# Mutating an antibody Fv against a phage-related protein

The target is a phage-related protein from Anaerospora, or possibly one domain of it. Its binding site spans an acidic helix, strands bearing hydrophobic side chains, and a loop near the N-terminus.

Target sequence: MIIETFIWNYKGECEKGTEFANRVIQFESSKKQIQKIAMTPQVQWKFQLAGLNEDRLELEAFFDRHYGNADAFYWTDPDGVQQTVRFAQNKLPITLIRELHDPIGYKAEIILEKVV

Starting Fv: VH: QVELVQSGAEVKKPGESLKISCKGSGYIFTDYTVGWVRQAPGKGLEWMGIIYVKKDEIRYSPSFQGQVTISADKSISTAYLQWSSLKASDTAMYYCATKRTGDVYFEYWGQGTLVTVSS VL: DIALTQPASVSGSPGQSITISCTGTSSNIGALDFVSWYQQHPGKAPKLMIYDVSNRASGVSNRFSGSKSGNTASLTISGLQAEDEADYYCSSYDFSGGMFVFGGGTKLTVL

Backbone model:
């Protein structure tokens, strides 16, 4: 299986979230214990795309070819590092921009998650 | 490094044909489009047209539709701008420039090809 | 749809701030946030300075900033330096014509 590359550049800021899965155990004496659950964090990136209508069609085709959030692909993060990622959601929120009934552009919200 | 290298300056007579080239390196050629921009002597920049290399899809400015031919050869990462019959008014500097699919601006530019058409 | 309007020339002294305007229509500058600015020194190719209204291209000084309001975009250069002397072009996408468009260019002189 050939792994594709996500080639769209984000607009504005790219928000990166890093989360460790720790468990807090609270005792009756107000003491607590922190349990480490996973050895590696969950990493996600959230950003916006905006572009011309023809670019939107290719973005939709890319999402469809990867079965939404199922298949992984490559993406270069803001640090210039090639990541293996997938869409974090099984949906692609796209807002179409129109002039005189014709779609002229689009905006999309993208959340990518690191594949572990 | 991303680099666009254009063919050398040309001196031509009206009625002659011409094909100039723009070779890209340092990036995946099919992930980008190649646009052509004209700058007549002492004048501003004019967008001529663009080729979406992956799809081999071409769009021309209405002012240049039917006046030039844009093409590309993916195997050598090269785009072309071609005239079948040059006019004196085609005397100008011609730039190629790239944009990434999804972007609405030209990030990298070639050095330009000066075309002089005179009798 | 065809022309973005820029002043023909602008001048300033070293250290001053200057602003170059770029006026279009609701079918280009006023439609979406697709405004870019290019710097061109004599005999050189254009260089991308600003994209998507306000984002600086890689390696561009933070002295360059962009904005827009309605159908008018602006490029501001603070702390003007001699090396900033060049021609500046705005650009956008005109949705009515389906084409990229450029402004007529502004010659910046540093006195």
């Amino acid at each position: 299986m050939i792994i594709e590359t996500f080639i769209w550049n984000y607009k504005g800021e790219c928000e990166k979230g890093t989360e460790f899965a720790n468990r807090v155990i609270q005792f009756e004496s107000s003491k607590k214990q922190i349990q480490k659950i996973a050895m590696t964090p969950q990493v996600q990136w959230k950003f916006q795309l905006a572009g011309l209508n023809e670019d939107r069609l290719e973005l939709e085709a890319f999402f469809d070819r990867h079965y939404g959030n199922a298949d992984a692909f490559y993406w270069t993060d803001p640090d210039g590092v090639q990541q293996t990622v997938r869409f974090a959601q099984n949906k692609l929120p796209i807002t179409l921009i129109r002039e005189l009934h014709d779609p002229i552009g689009y905006k999309a919200e993208i959340i990518l998650e690191k594949v572990v | 490094q991303v680099e666009l290298v254009q063919s050398g300056a040309e001196v031509k007579k009206p009625g002659e044909s011409l094909k100039i080239s723009c070779k890209g390196s340092g990036y995946i050629f099919t992930d980008y489009t190649v646009g052509w921009v004209r700058q007549a002597p002492g004048k501003g920049l004019e967008w001529m047209g663009i080729i979406y290399v992956k799809k081999d899809e071409i769009r021309y400015s209405p002012s240049f539709q039917g006046q030039v031919t844009i093409s590309a050869d993916k195997s050598i990462s090269t785009a072309y701008l071609q005239w079948s019959s040059l006019k004196a008014s085609d005397t100008a500097m011609y730039y190629c420039a790239t944009k990434r699919t999804g972007d609405v601006y030209f990030e990298y530019w070639g050095q330009g090809t000066l075309v002089t058409v005179s009798s | 749809d065809i022309a973005l309007t820029q002043p023909a020339s602008v001048s300033g002294s070293p250290g001053q701030s200057i602003t170059i305007s770029c006026t279009g229509t609701s079918s280009n500058i006023g439609a979406l946030d697709f405004v870019s600015w290019y710097q061109q020194h004599p005999g050189k190719a254009p260089k991308l300075m600003i994209y998507d209204v306000s984002n600086r291209a890689s390696g561009v000084s933070n002295r360059f900033s962009g904005s827009k309001s309605g159908n008018t975009a602006s490029l501001t250069i603070s702390g003007l330096q001699a090396e900033d002397e060049a021609d500046y072009y705005c650009s956008s996408y005109d949705f009515s014509g389906g084409m990229f468009v450029f402004g007529g260019g502004t010659k910046l002189t540093v006195l």

Every structure and binding effect described here is computed rather than measured. Numbering is sequential along each chain; antibody residues are marked VH or VL, and unmarked residues belong to the target. Each step mutates the incumbent, the best design so far.

## Step 1: VH T101R and VL L32F

VH Thr101, against Ile7, becomes arginine, while VL Leu32, against Ile97, becomes phenylalanine. The variant is a poorer predicted binder, so the starting design stays. No reliable pose emerges. The larger side chains may crowd the interface, but their effects cannot be separated.

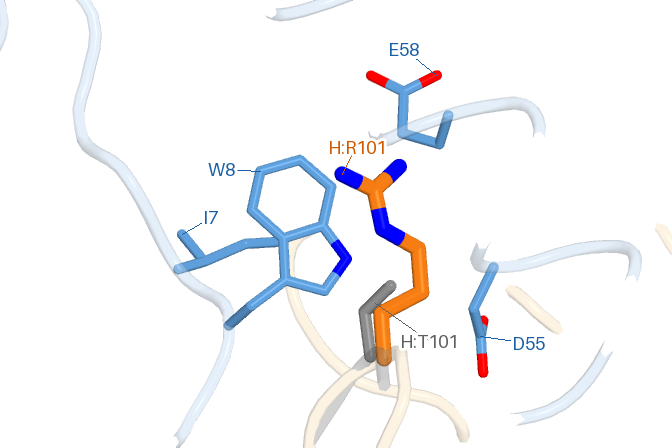
VH T101R overlaid on the earlier design's pose, with the old side chain gray, the new one orange, and target Ile7, Trp8, Asp55 and Glu58 blue. The close-ups each come from a single predicted structure, whose polar contacts are dashed; the text counts only contacts that most of the models share.

## Step 2: VH V104F and VL F95L

Phenylalanine replaces VH Val104, which touches Leu52, and leucine replaces VL Phe95, which touches Leu52 and Ile104. Together they are predicted to impair binding and are dropped. The Fv cannot be placed with confidence; perhaps this hydrophobic patch requires particular side-chain shapes.

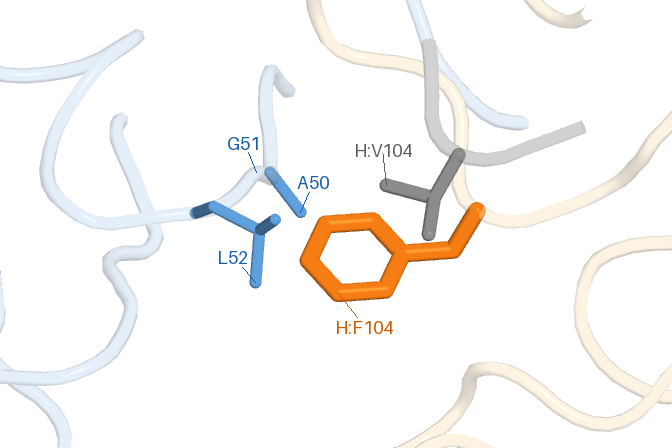
VH V104F with target Ala50, Gly51 and Leu52.

## Step 3: VH D103N and VL G98R

VH Asp103, hydrogen-bonded to Asn9, becomes asparagine. VL Gly98, which has no lasting target contact, becomes arginine. The modelled interface improves, and this variant becomes the incumbent.

VH Asn103 keeps the bond to Asn9, while VL Arg98 reaches from CDR-L3 to lie against Ile104 and form a salt bridge with Asp102. VH Tyr52 loses its hydrogen bond to Glu54. The new charge pair plausibly helps, although neither mutation is tested alone.

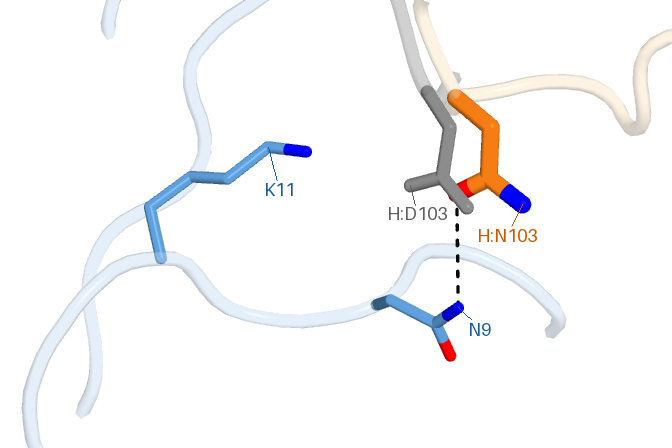
VH D103N with target Asn9 and Lys11.

## Step 4: VH G102D and VL S96A

VH Gly102, whose backbone hydrogen-bonds to Asp55, becomes aspartate; VL Ser96, which grazes Glu99, becomes alanine. Predicted binding diminishes, and the incumbent stands.

VH Asp102 meets Trp8 and bonds to the Asn9 backbone, but the Asp55 bond disappears, and VL Ala96 has no consistent partner. An added carboxylate near the acidic helix may be unfavorable, though either mutation could be responsible.

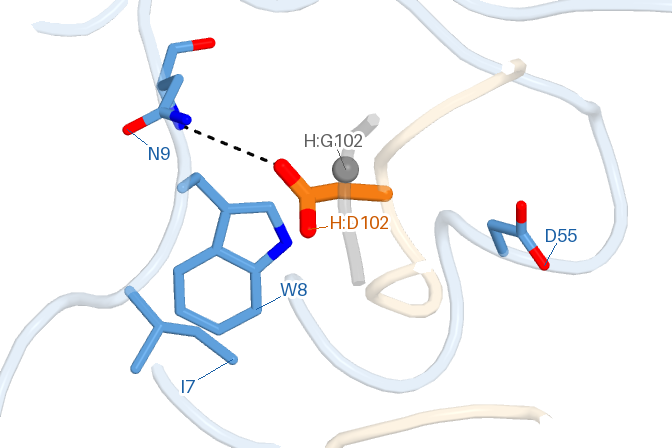
VH G102D with target Ile7, Trp8, Asn9 and Asp55.

## Step 5: VH R100P

Proline replaces VH Arg100, which rests against Ile7 from CDR-H3. The result is a poorer predicted binder and is set aside. Proline makes no persistent target contact, probably because it lacks arginine's reach, and it may also constrain the loop.

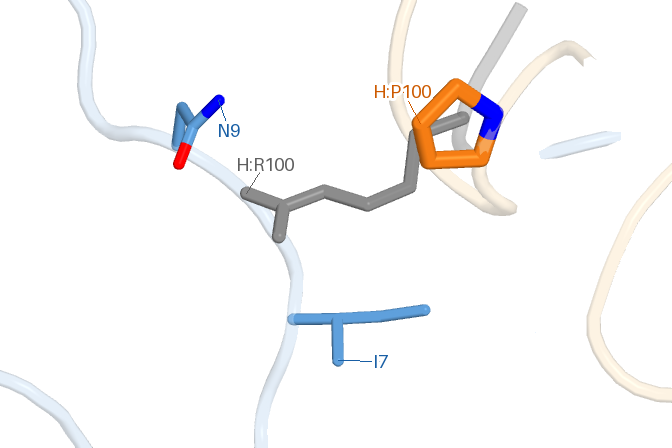
VH R100P with target Ile7 and Asn9.

## Step 6: VH R100Y

The same arginine beside Ile7 now becomes tyrosine. The modelled interface deteriorates, so arginine stays. Tyrosine does touch Ile7, but VH Thr101 loses its packing with Ile7 and Trp8, as does VH Lys54 with Glu58. Reaching Ile7 seems insufficient if other contacts are disturbed.

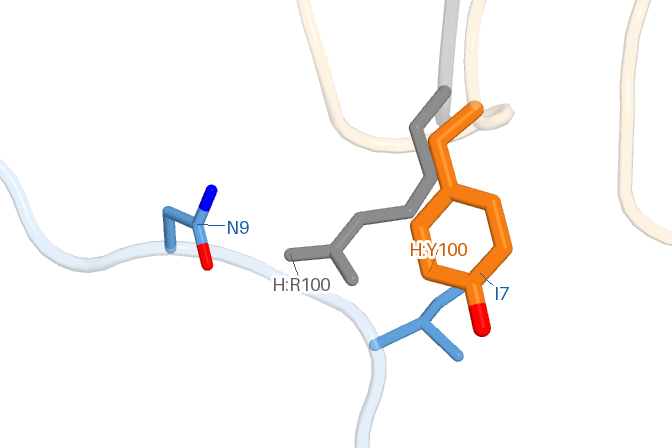
VH R100Y with target Ile7 and Asn9.

## Step 7: VH T101R

In the incumbent, VH Thr101 nestles among Ile7, Trp8, Asp55 and Glu58. Arginine, this time introduced alone, is predicted to diminish binding and is not kept.

It retains only the Glu58 contact. VH Lys55 gains a salt bridge to Glu58, but VH Asn103 loses its bond to Asn9. The space between the target's loop and helix appears to suit a compact residue.

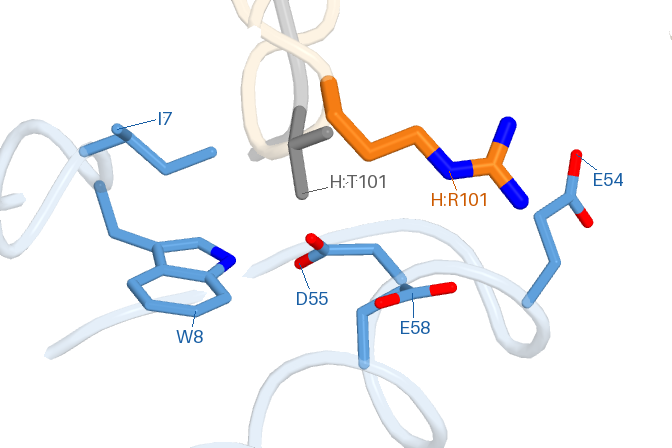
VH T101R with target Ile7, Trp8, Glu54, Asp55 and Glu58.

## Step 8: VL D52Q

VL Asp52 in CDR-L2 forms a salt bridge with Lys11. Substituting neutral glutamine is predicted to impair binding, leaving the incumbent in place.

Glutamine hydrogen-bonds to the Ala50 backbone, and the pose shifts. VL Asp33 takes over the bridge to Lys11, while VH loses contacts with Ile7, Glu54 and Glu58. The original charge pair probably helps orient the Fv.

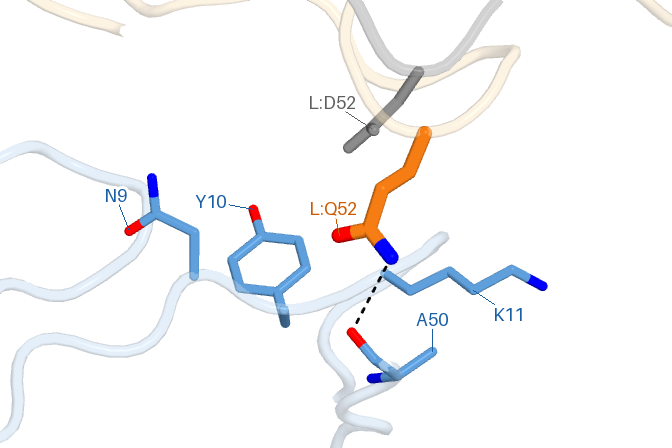
VL D52Q with target Asn9, Tyr10, Lys11 and Ala50.

## Step 9: VH Y52F

VH Tyr52 in CDR-H2 lies against Glu54; phenylalanine removes its hydroxyl. This gives a better predicted binder and a new incumbent.

The ring still meets Glu54, and hydrogen bonds appear between the VH Gly102 backbone and Lys11, and between VL Ser96 and Glu99. Having lost its bond to Glu54 in step 3, the hydroxyl may have carried a desolvation cost with little return.

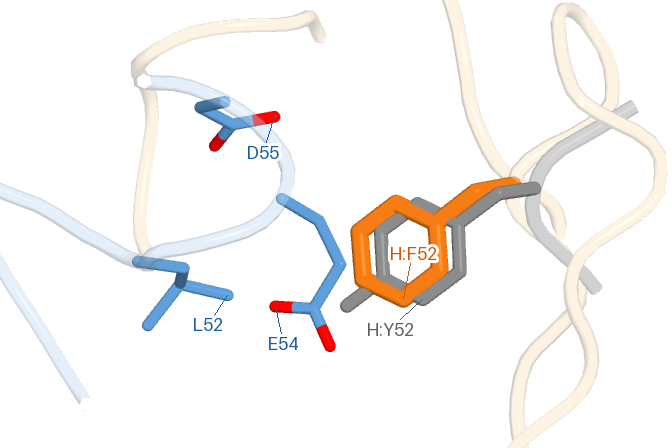
VH Y52F with target Leu52, Glu54 and Asp55.

## Step 10: VH T101V

VH Thr101, still touching Ile7, Trp8, Asp55 and Glu58, becomes similarly sized valine. The modelled interface deteriorates, and threonine is retained.

Valine keeps all these partners except Ile7, and the VH Gly102 bond to Lys11 disappears. Taken with the arginine variant, this suggests that both threonine's size and its hydroxyl matter.

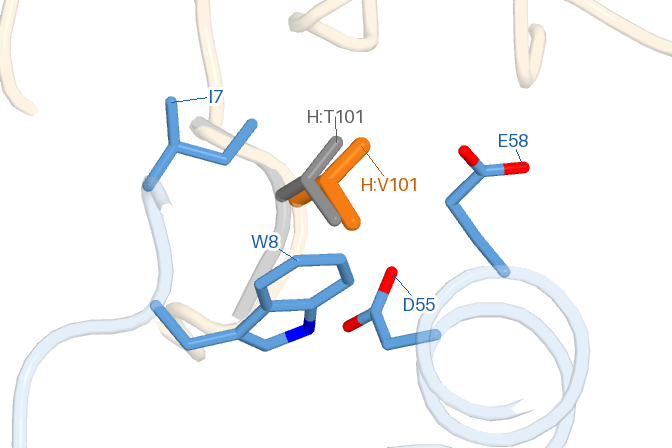
VH T101V with target Ile7, Trp8, Asp55 and Glu58.

## Step 11: VH G102Y

Tyrosine replaces VH Gly102, whose backbone bonds to Lys11 and Asp55. The variant is a far poorer predicted binder and is discarded.

Tyrosine contacts Ile7, Trp8 and Asp55 and bonds to the Ile7 backbone, yet glycine's hydrogen bonds vanish, as does the salt bridge from VH Lys54 to Glu58. As with aspartate, a side chain here may prevent the backbone's close approach to Asp55.

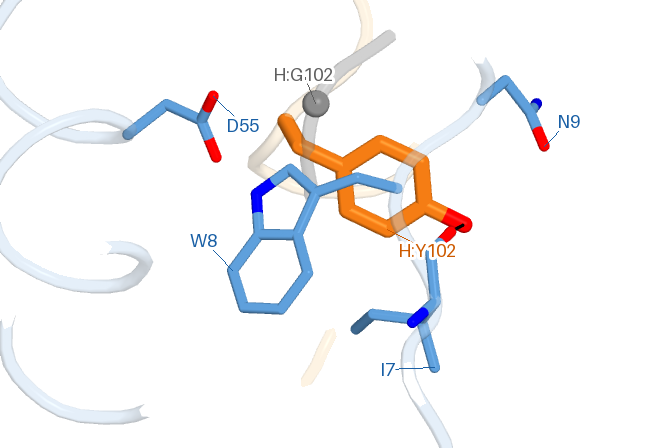
VH G102Y with target Ile7, Trp8, Asn9 and Asp55.

## Step 12: VH K55F and VL R98W

VH Lys55, lightly brushing Leu57 and Glu58, becomes phenylalanine, and VL Arg98, paired with Asp102, becomes tryptophan. Predicted binding diminishes sharply, and neither is kept. The pose is too uncertain to assign contacts. Removing positive charges near acidic target residues is a plausible cause, but each mutation's share is unknown.

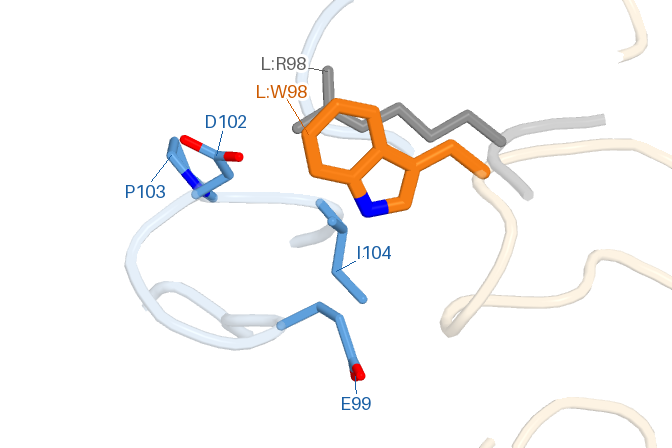
VL R98W with target Glu99, Asp102, Pro103 and Ile104.

## Step 13: VH E57I

VH Glu57 in CDR-H2 sits close to Glu54, another negative charge. Changing it to isoleucine is predicted to boost binding, and the mutation joins the incumbent.

Isoleucine rests against Glu54, likely exchanging repulsion for useful packing. That apparently outweighs the loss of contact between VL Leu32 and Ile97.

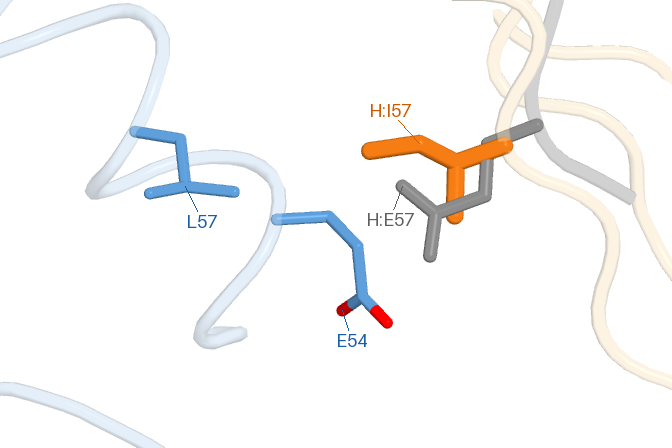
VH E57I with target Glu54 and Leu57.

## Step 14: VL D52L and VL Y93N

Leucine replaces VL Asp52, the partner of Lys11, and asparagine replaces VL Tyr93, which leans on Leu52. The modelled interface deteriorates greatly, so the incumbent holds.

The salt bridge is gone, VL Asn93 scarcely reaches Leu52, and VH Val104 also loses touch with Leu52. Weakening a charge pair and the hydrophobic patch together may explain the large decline.

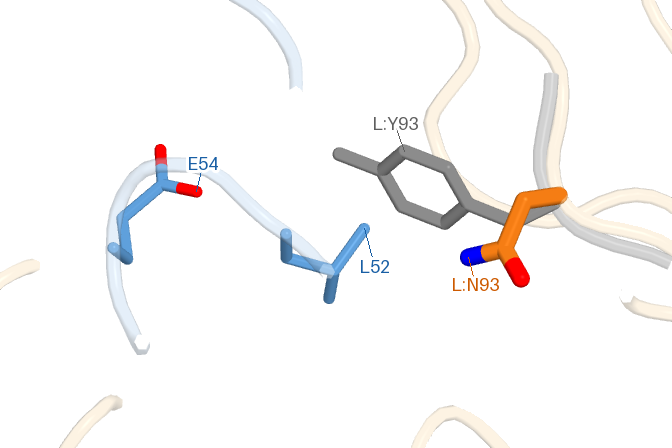
VL Y93N with target Leu52 and Glu54.

## Step 15: VL S96M

VL Ser96, in marginal contact with Glu99, becomes methionine. Predicted binding is essentially unchanged, and serine stays. Methionine settles against Glu99, but this added contact brings no evident benefit.

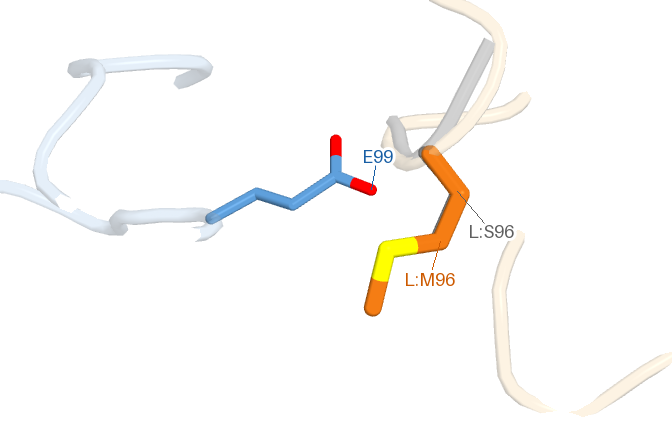
VL S96M with target Glu99.

## The final design

The best design is the incumbent from step 13, carrying VH Y52F, E57I and D103N with VL G98R. It is a far better predicted binder than the start, and its interface is modelled with moderate confidence.

Final Fv: VH: QVELVQSGAEVKKPGESLKISCKGSGYIFTDYTVGWVRQAPGKGLEWMGIIFVKKDIIRYSPSFQGQVTISADKSISTAYLQWSSLKASDTAMYYCATKRTGNVYFEYWGQGTLVTVSS VL: DIALTQPASVSGSPGQSITISCTGTSSNIGALDFVSWYQQHPGKAPKLMIYDVSNRASGVSNRFSGSKSGNTASLTISGLQAEDEADYYCSSYDFSGRMFVFGGGTKLTVL

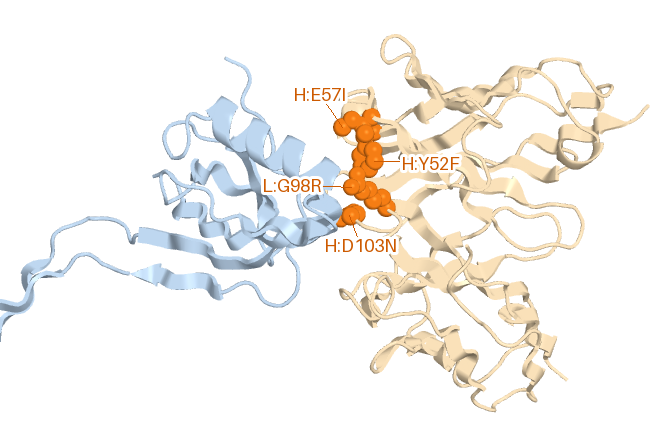
The final complex, with the target pale blue, the Fv pale orange, and side chains that differ from the start as orange spheres.

## What this target wants from a binder

The predictions favor a closely fitted CDR-H3: VH Arg100 against Ile7, small, polar VH Thr101, and VH Gly102 offering its backbone to Asp55, with VH Asn103 bonded to Asn9. On the strands, they favor hydrophobic and aromatic side chains, with VH Val104, VL Tyr93 and VL Phe100 around Leu52, and VL Phe95 against Ile104.

Charges are largely complementary in the preferred model. VH Lys54, VH Arg59 and VH Lys99 pair with Glu58, Glu54 and Asp55 respectively, VL Arg98 with Asp102, and VL Asp52 with Lys11. Beside Glu54, nonpolar residues are preferred at VH positions 52 and 57.

The predictions argue against an acid at VH 57, added bulk at VH 101 or 102, and removing the charge at VL 52. Paired mutations suggest similar caution about replacing VL Arg98 or reshaping the cluster around Leu52.